# Design review: a minibinder against an ATP synthase delta/epsilon subunit

The target was the ATP synthase F1 complex delta/epsilon subunit N-terminal domain-containing protein from Mesangiospermae.

Target sequence: MQILLVDMVIVPATTGQMGVLPGHVATIAELKPGVLSVHEGNDVTKYFVSSGFAFIHGNSVADIVAVEAVPVDRIDVNLVQKGLQDFTQKLNSASTDLEKAEAQIGVDVHSALNSALTG

Starting minibinder sequence: SSSSYDINGNVVPERLYNSALAQVEIKALVSSGKSLEDYSDEELEEIAENLAKKYGLSEESMLTLIEIMLYLKEEEEEEEEEQ

All structures and binding changes described here were computed predictions, not measurements.

## 1. Leu16→Ala + Leu57→Thr

The binder bearing Leu16→Ala + Leu57→Thr was predicted to engage the target about as tightly as the starting design, which remained the current lead. In binder helix 1, Leu16 had packed against target Phe48, Glu68 and Leu113, with a backbone hydrogen bond to Ser50. Alanine kept only the Phe48 contact, and threonine at loop position 57 only grazed target Val67. New contacts from binder Val12 to target Val70 and Ile75 may have offset the losses.

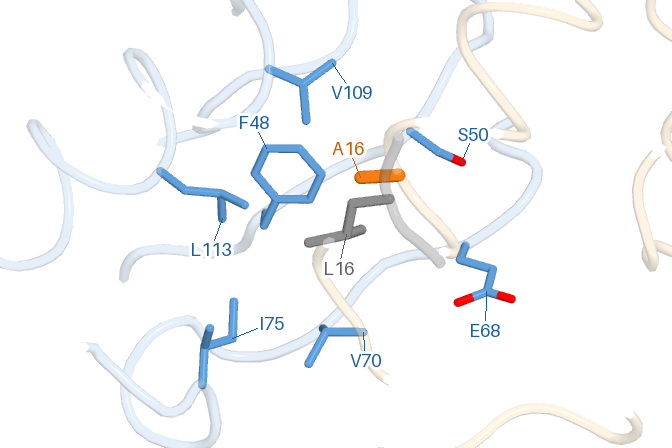
Leu16→Ala near target Phe48, Glu68 and Leu113, with the old side chain gray, the new one orange and target residues blue. Dashes in these pictures mark polar contacts in a single prediction; some don't hold up in repeat predictions, and the text doesn't count them.

## 2. Arg15→Glu + Leu16→Ile + Val24→Leu

The predicted effect of Arg15→Glu + Leu16→Ile + Val24→Leu was a looser hold than the current lead's, and these helix 1 edits were dropped. The mutant could not be placed reliably, so its contacts were unknown. Binder Arg15 had formed a salt bridge with target Glu68, and glutamate plausibly turned attraction into repulsion. Reshaping binder Leu16, or Val24 against target Ile105, could also have contributed.

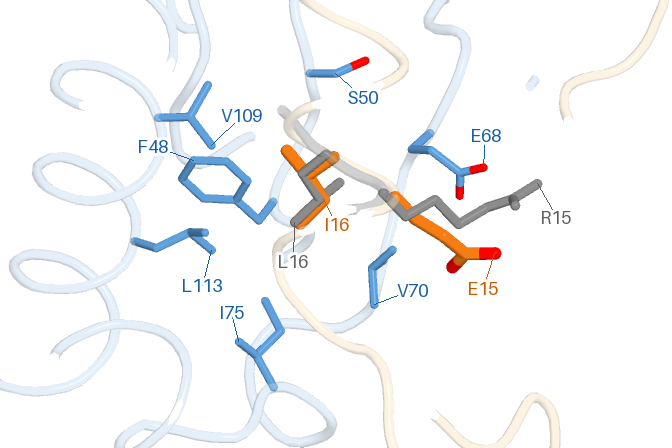
Arg15→Glu + Leu16→Ile, with target Phe48, Glu68 and Leu113.

## 3. Leu16→Phe + Leu57→Phe

For Leu16→Phe + Leu57→Phe, the computed change in binding was negligible, and the current lead stood. Binder Phe16 kept leucine's packing partners and added target Val49, Ser50, Val70 and Ile75, but lost the hydrogen bond to Ser50. Binder Phe57 reached target Glu68 as well as Val67. The largely hydrophobic pocket around position 16 appeared to have room for a ring, although broader contact brought this pair no net gain.

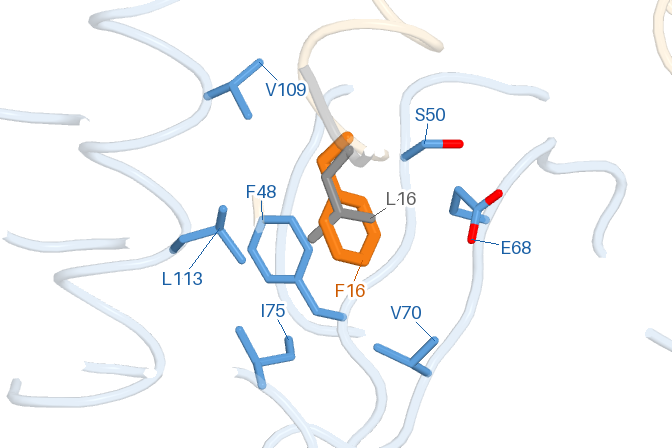
Leu16→Phe among target Phe48, Val70, Ile75 and Leu113.

## 4. Tyr17→Trp + Thr64→Val

Modeling suggested that, with Tyr17→Trp + Thr64→Val, the binder lost affinity relative to the current lead, so neither edit was kept. In helix 1, tryptophan reproduced tyrosine's packing against target Phe87, Ile105 and Gly106 and its hydrogen bond to the Glu102 backbone. Position 64, in binder helix 3, still only brushed target Val65. A backbone hydrogen bond between binder Val11 and target Asp76 disappeared, but contacts at the edited sites did not explain the decline.

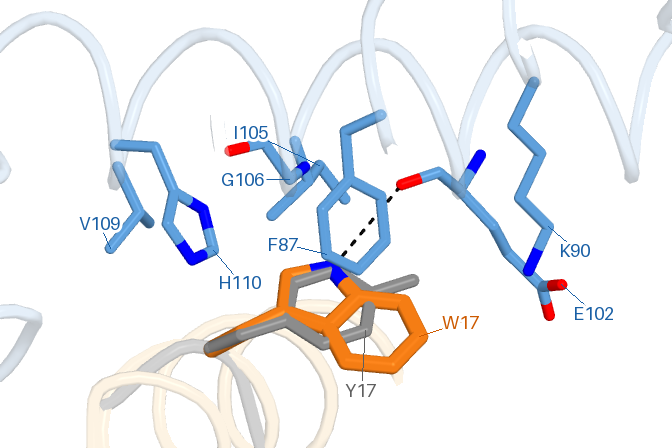
Tyr17→Trp beside target Phe87, Glu102, Ile105 and Gly106.

## 5. Leu16→Arg + Gln23→Tyr

The mutant carrying Leu16→Arg + Gln23→Tyr was predicted to bind far less tightly than the current lead and was discarded. No dependable bound structure emerged. Arginine probably suited the mostly nonpolar surroundings of position 16 poorly, since burying a charge is costly. Farther along helix 1, bulky tyrosine may have disrupted glutamine's hydrogen bonds to target Glu30, Ser51 and the Gly52 backbone. The two effects could not be separated.

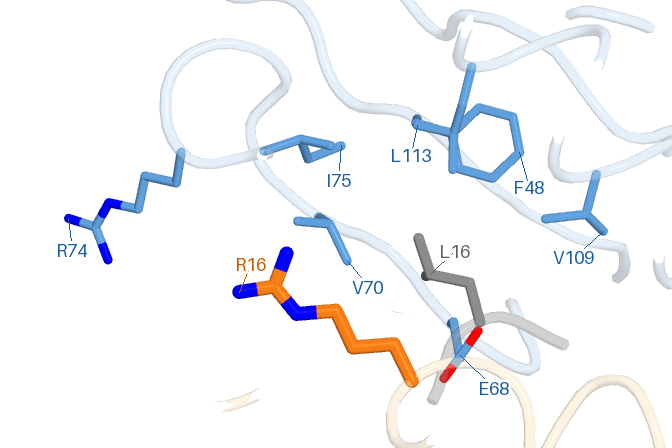
Leu16→Arg, with target Phe48, Glu68, Val70 and Ile75.

## 6. Asp6→Ser + Val12→Arg + Leu65→Met

Asp6→Ser + Val12→Arg + Leu65→Met left the modeled hold neither tighter nor looser, and the current lead stayed. In the binder's opening loop, Ser6 removed a negative charge near target Asp76, while Arg12 preserved contact with target Leu79. On helix 3, Met65 added target Val65 to Phe53 and Val67. Any benefit may have been canceled as binder Asn10 lost contact with target Arg74 and Asp76, and binder Val11 lost its backbone bond to Asp76.

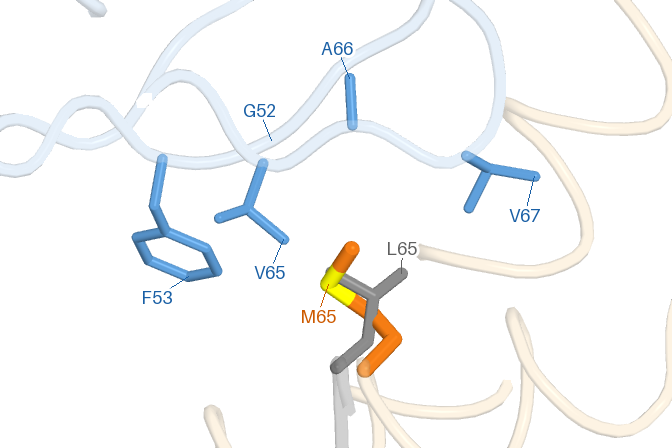
Leu65→Met near target Phe53, Val65 and Val67.

## 7. Leu16→Phe + Ala20→Glu + Leu29→Ile

Computed binding increased for Leu16→Phe + Ala20→Glu + Leu29→Ile, and this mutant became the current lead. In helix 1, Ala20 had scarcely reached the target. Glutamate lay against target Pro33, Ser51, Ile105 and Val109 and hydrogen-bonded to both the backbone and side chain of Ser51. Binder Phe16 again filled its pocket, Ile29 made no lasting contact, and Gln23 lost its bonds to target Glu30 and Gly52 while gaining one to the Ser51 backbone.

Because Phe16 had appeared in a neutral mutant, Glu20, with its nonpolar stem and polar tip, was the likeliest contributor, though it was not tested alone.

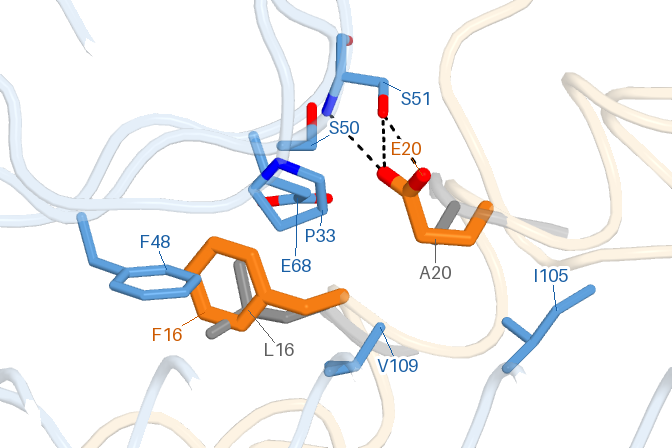
Leu16→Phe + Ala20→Glu, with target Pro33, Phe48, Ser51, Ile105 and Val109.

## 8. Tyr17→Gln + Leu57→Phe

Modeling indicated that Tyr17→Gln + Leu57→Phe cost affinity, and the current lead was retained. Binder Gln17 still touched target Phe87 but lost Ile105, Gly106 and the hydrogen bond to the Glu102 backbone. Binder Phe57 added target Glu68, while binder Ser61 lost target Val67. Since Phe57 had been tolerated in mutant 3, removing the tyrosine ring and hydroxyl from the target's helical surface seemed the more probable cause.

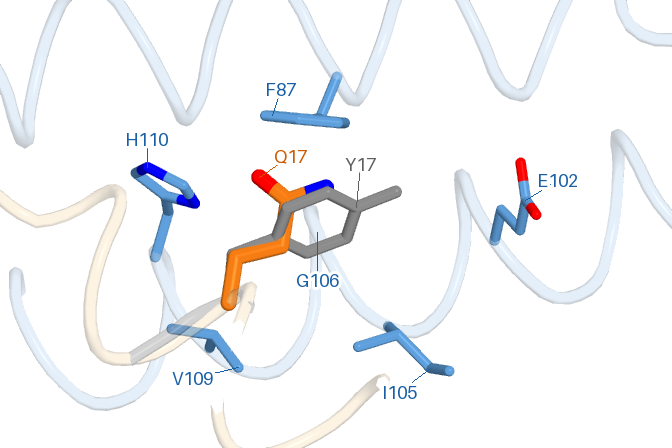
Tyr17→Gln beside target Phe87, Glu102 and Ile105.

## 9. Asp6→Ser + Glu20→Asn + Ile68→Leu

With Asp6→Ser + Glu20→Asn + Ile68→Leu, the binder was expected to engage the target far less tightly than the current lead, and the edits were dropped. The shorter Asn20 kept a hydrogen bond to target Ser51 and contact with Val109, but missed Pro33, Ile105 and the Ser51 backbone. On helix 3, Leu68 retained target Phe53, Phe55 and Val65. The loop carrying Ser6 lost backbone bonds to target Arg74 and Asp76, which may have compounded the reduced reach at position 20.

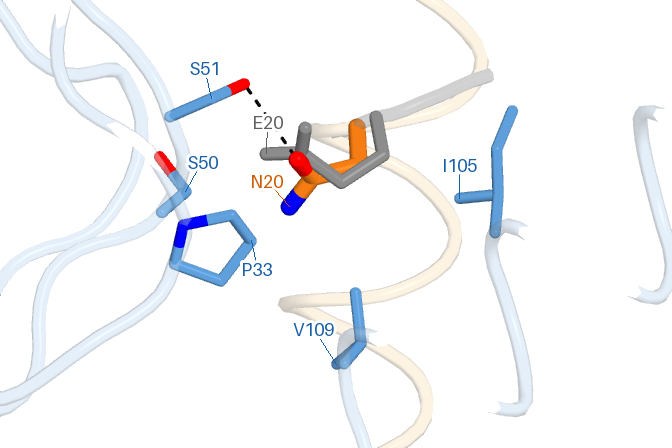
Glu20→Asn near target Pro33, Ser51 and Val109.

## 10. Gly9→Tyr + Asn10→His + Glu20→Leu

Gly9→Tyr + Asn10→His + Glu20→Leu made the predicted hold much looser, leaving the current lead in place. Leu20 matched glutamate's packing partners but could not hydrogen-bond to target Ser51, suggesting that packing alone was insufficient there. The opening loop also changed and may have shared responsibility. Binder Tyr9 leaned on target Arg74 and Asp76 in place of glycine's backbone bond to Arg74, and binder His10 lost the Asp76 contact.

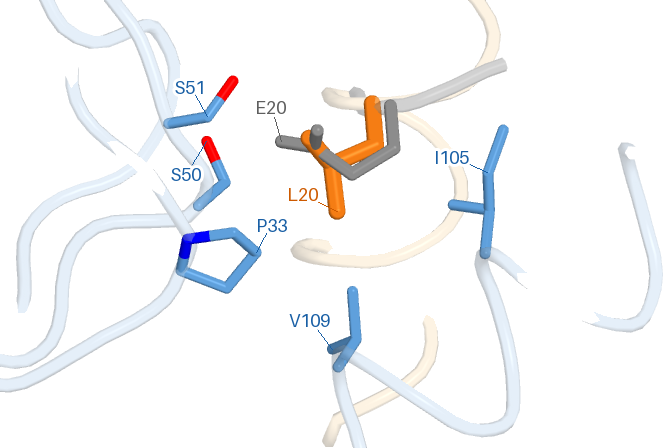
Glu20→Leu among target Pro33, Ser51, Ile105 and Val109.

## 11. Arg15→Met + Gln23→Lys + Leu57→Met

For Arg15→Met + Gln23→Lys + Leu57→Met, computed binding fell below the current lead's, and nothing was carried forward. Binder Met15 still rested against target Glu68, but without the salt bridge. Binder Lys23 gained a bridge to target Glu30, and Met57 kept the loop on target Val67. The new ion pair apparently did not make up for the old one and for losses elsewhere, including binder Ser19's hydrogen bond to target Ser50.

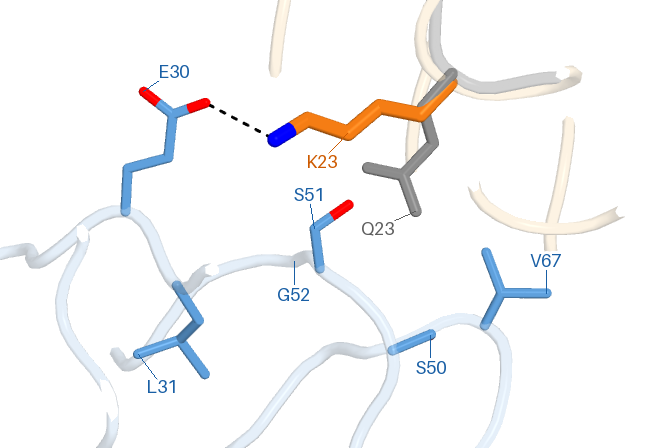
Gln23→Lys beside target Glu30 and Ser51.

## 12. Glu20→Arg + Gln23→Lys

Modeling suggested that, after Glu20→Arg + Gln23→Lys, the binder roughly retained its affinity, so the current lead was unchanged. Arg20 contacted target Pro33, Ser50, Ile105 and Val109 and hydrogen-bonded to the Ser50 backbone. Binder Lys23 formed a salt bridge with target Glu30 as binder Lys27 lost its own. Tolerance of the reversed charge implied that length and a polar tip reaching the target backbone mattered more at position 20 than the sign of the charge.

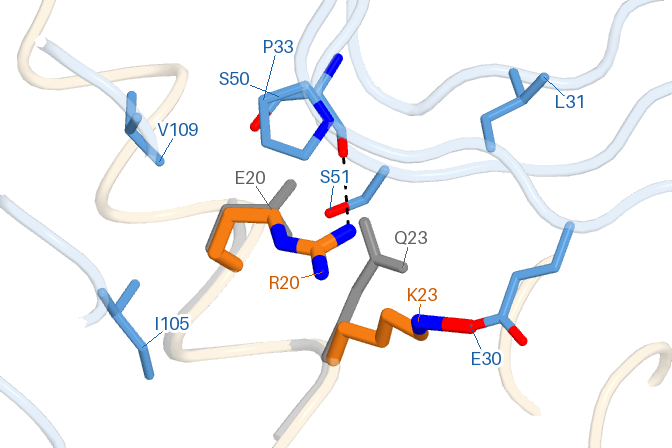
Glu20→Arg + Gln23→Lys, with target Glu30, Pro33, Ser50 and Ser51.

## 13. Ser19→Ala + Ser35→Leu + Ile68→Thr

The binder bearing Ser19→Ala + Ser35→Leu + Ile68→Thr was predicted to engage the target more tightly than the current lead and replaced it. In helix 1, Ala19 gave up a hydrogen bond to target Ser50 but stayed against Val67. Binder loop position 35 had no persistent contact before or after. On helix 3, Thr68 kept target Phe53 and Phe55 and released Val65, which binder Thr64 picked up. These contacts did not readily explain the gain.

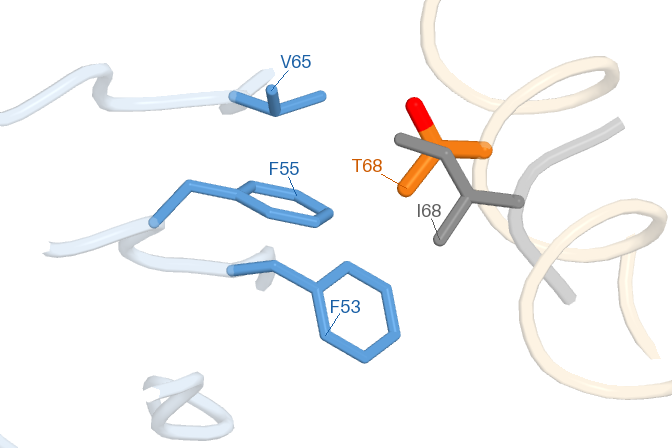
Ile68→Thr near target Phe53, Phe55 and Val65.

## 14. Met62→Leu + Ile66→Leu

Met62→Leu + Ile66→Leu tightened the modeled hold, and both helix 3 edits entered the current lead. Leu62 met target Val67 as methionine had, and position 66 still had no stable target contact. Leucine is less flexible than methionine and favors helices more than isoleucine does, so a better-ordered helix was one possibility. The contacts themselves offered no explanation.

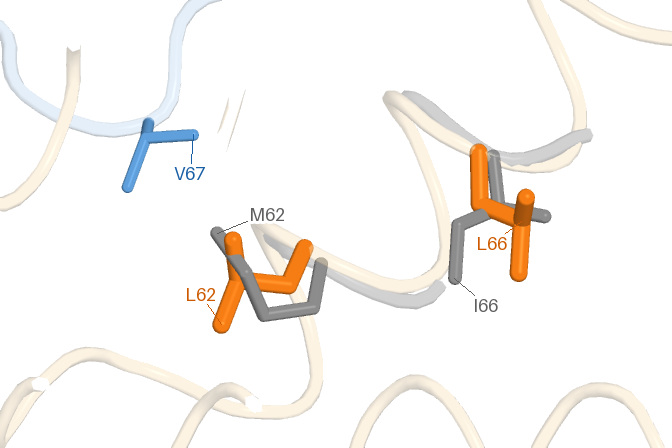
Met62→Leu + Ile66→Leu, with target Val67.

## 15. Glu20→Ala + Leu62→Asp

The computed change for Glu20→Ala + Leu62→Asp was a large decrease in binding, and the current lead stood. Ala20 lost the hydrogen bonds to target Ser51 and only skimmed Ile105 and Val109. Asp62 hardly reached target Val67, a nonpolar partner ill suited to a carboxylate. Both binder helices thus gave up packing, and either edit could have dominated.

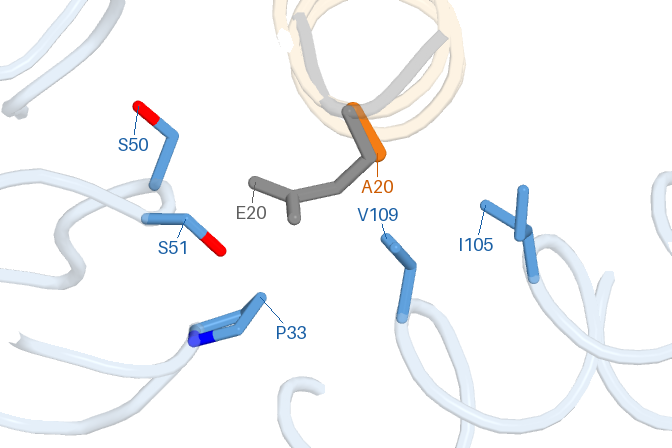
Glu20→Ala near target Ser51, Ile105 and Val109.

## 16. Gln23→Arg + Leu65→Ile

Modeling suggested that Gln23→Arg + Leu65→Ile lowered affinity relative to the current lead, and neither edit was kept. Binder Arg23 formed a salt bridge with target Glu30, but binder Lys27 lost its bridge, so one pairing merely replaced another. Binder Ile65 still contacted target Phe53. Its beta-branched side chain may have suited helix 3 less well, though the contacts left the cause unresolved.

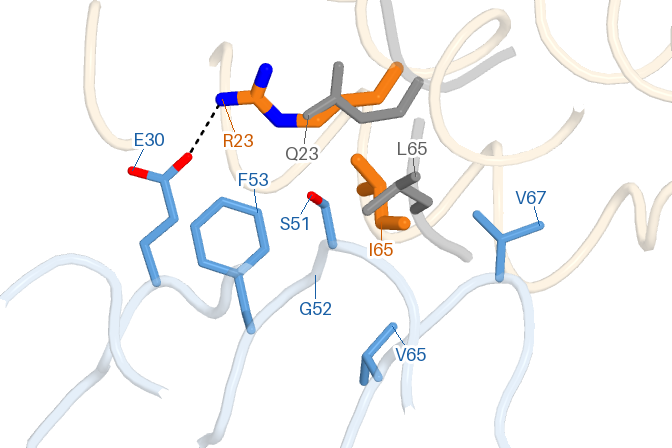
Gln23→Arg + Leu65→Ile, with target Glu30, Ser51 and Phe53.

## The final design and the target's preferences

Mutant 14 was the best design, with a confidently modeled interface and far better predicted binding than the start. It carried Leu16→Phe + Ser19→Ala + Ala20→Glu + Leu29→Ile + Ser35→Leu + Met62→Leu + Ile66→Leu + Ile68→Thr.

Final sequence: SSSSYDINGNVVPERFYNAELAQVEIKAIVSSGKLLEDYSDEELEEIAENLAKKYGLSEESLLTLLETMLYLKEEEEEEEEEQ

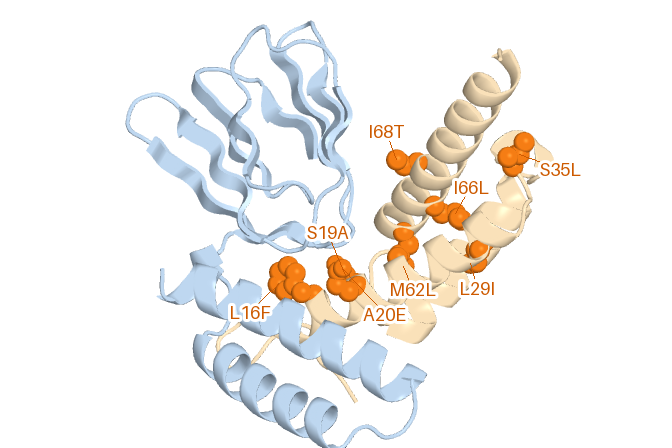
The final complex, with the target pale blue, the binder pale orange and side chains that differ from the start as orange spheres.

On binder helix 1, the predictions favored a long, polar-tipped residue at position 20, able to lie across target Pro33, Ile105 and Val109 and bond to the backbone at Ser50 or Ser51. Glutamate served, and arginine was tolerated. They also favored binder Arg15 opposite target Glu68, Tyr17 against target Phe87 and Ile105, and a nonpolar residue at position 16, with room for phenylalanine beside target Phe48.

On helix 3, the favored design set uncharged side chains against the target's hydrophobic strands and adjoining loop: Leu62 on target Val67, and Leu65, Thr68, Met69 and Leu72 around target Phe53. Its opening loop paired the Val11 backbone with target Arg74 and Asp76.

Every mutant combined edits, so preferences at single positions remained inferences. Within that limit, the predictions argued against short or purely hydrophobic residues at binder position 20, arginine at 16, aspartate at 62, and replacing Arg15 or Tyr17. A positive charge at 23 showed no predicted benefit where binder Lys27 already paired with target Glu30.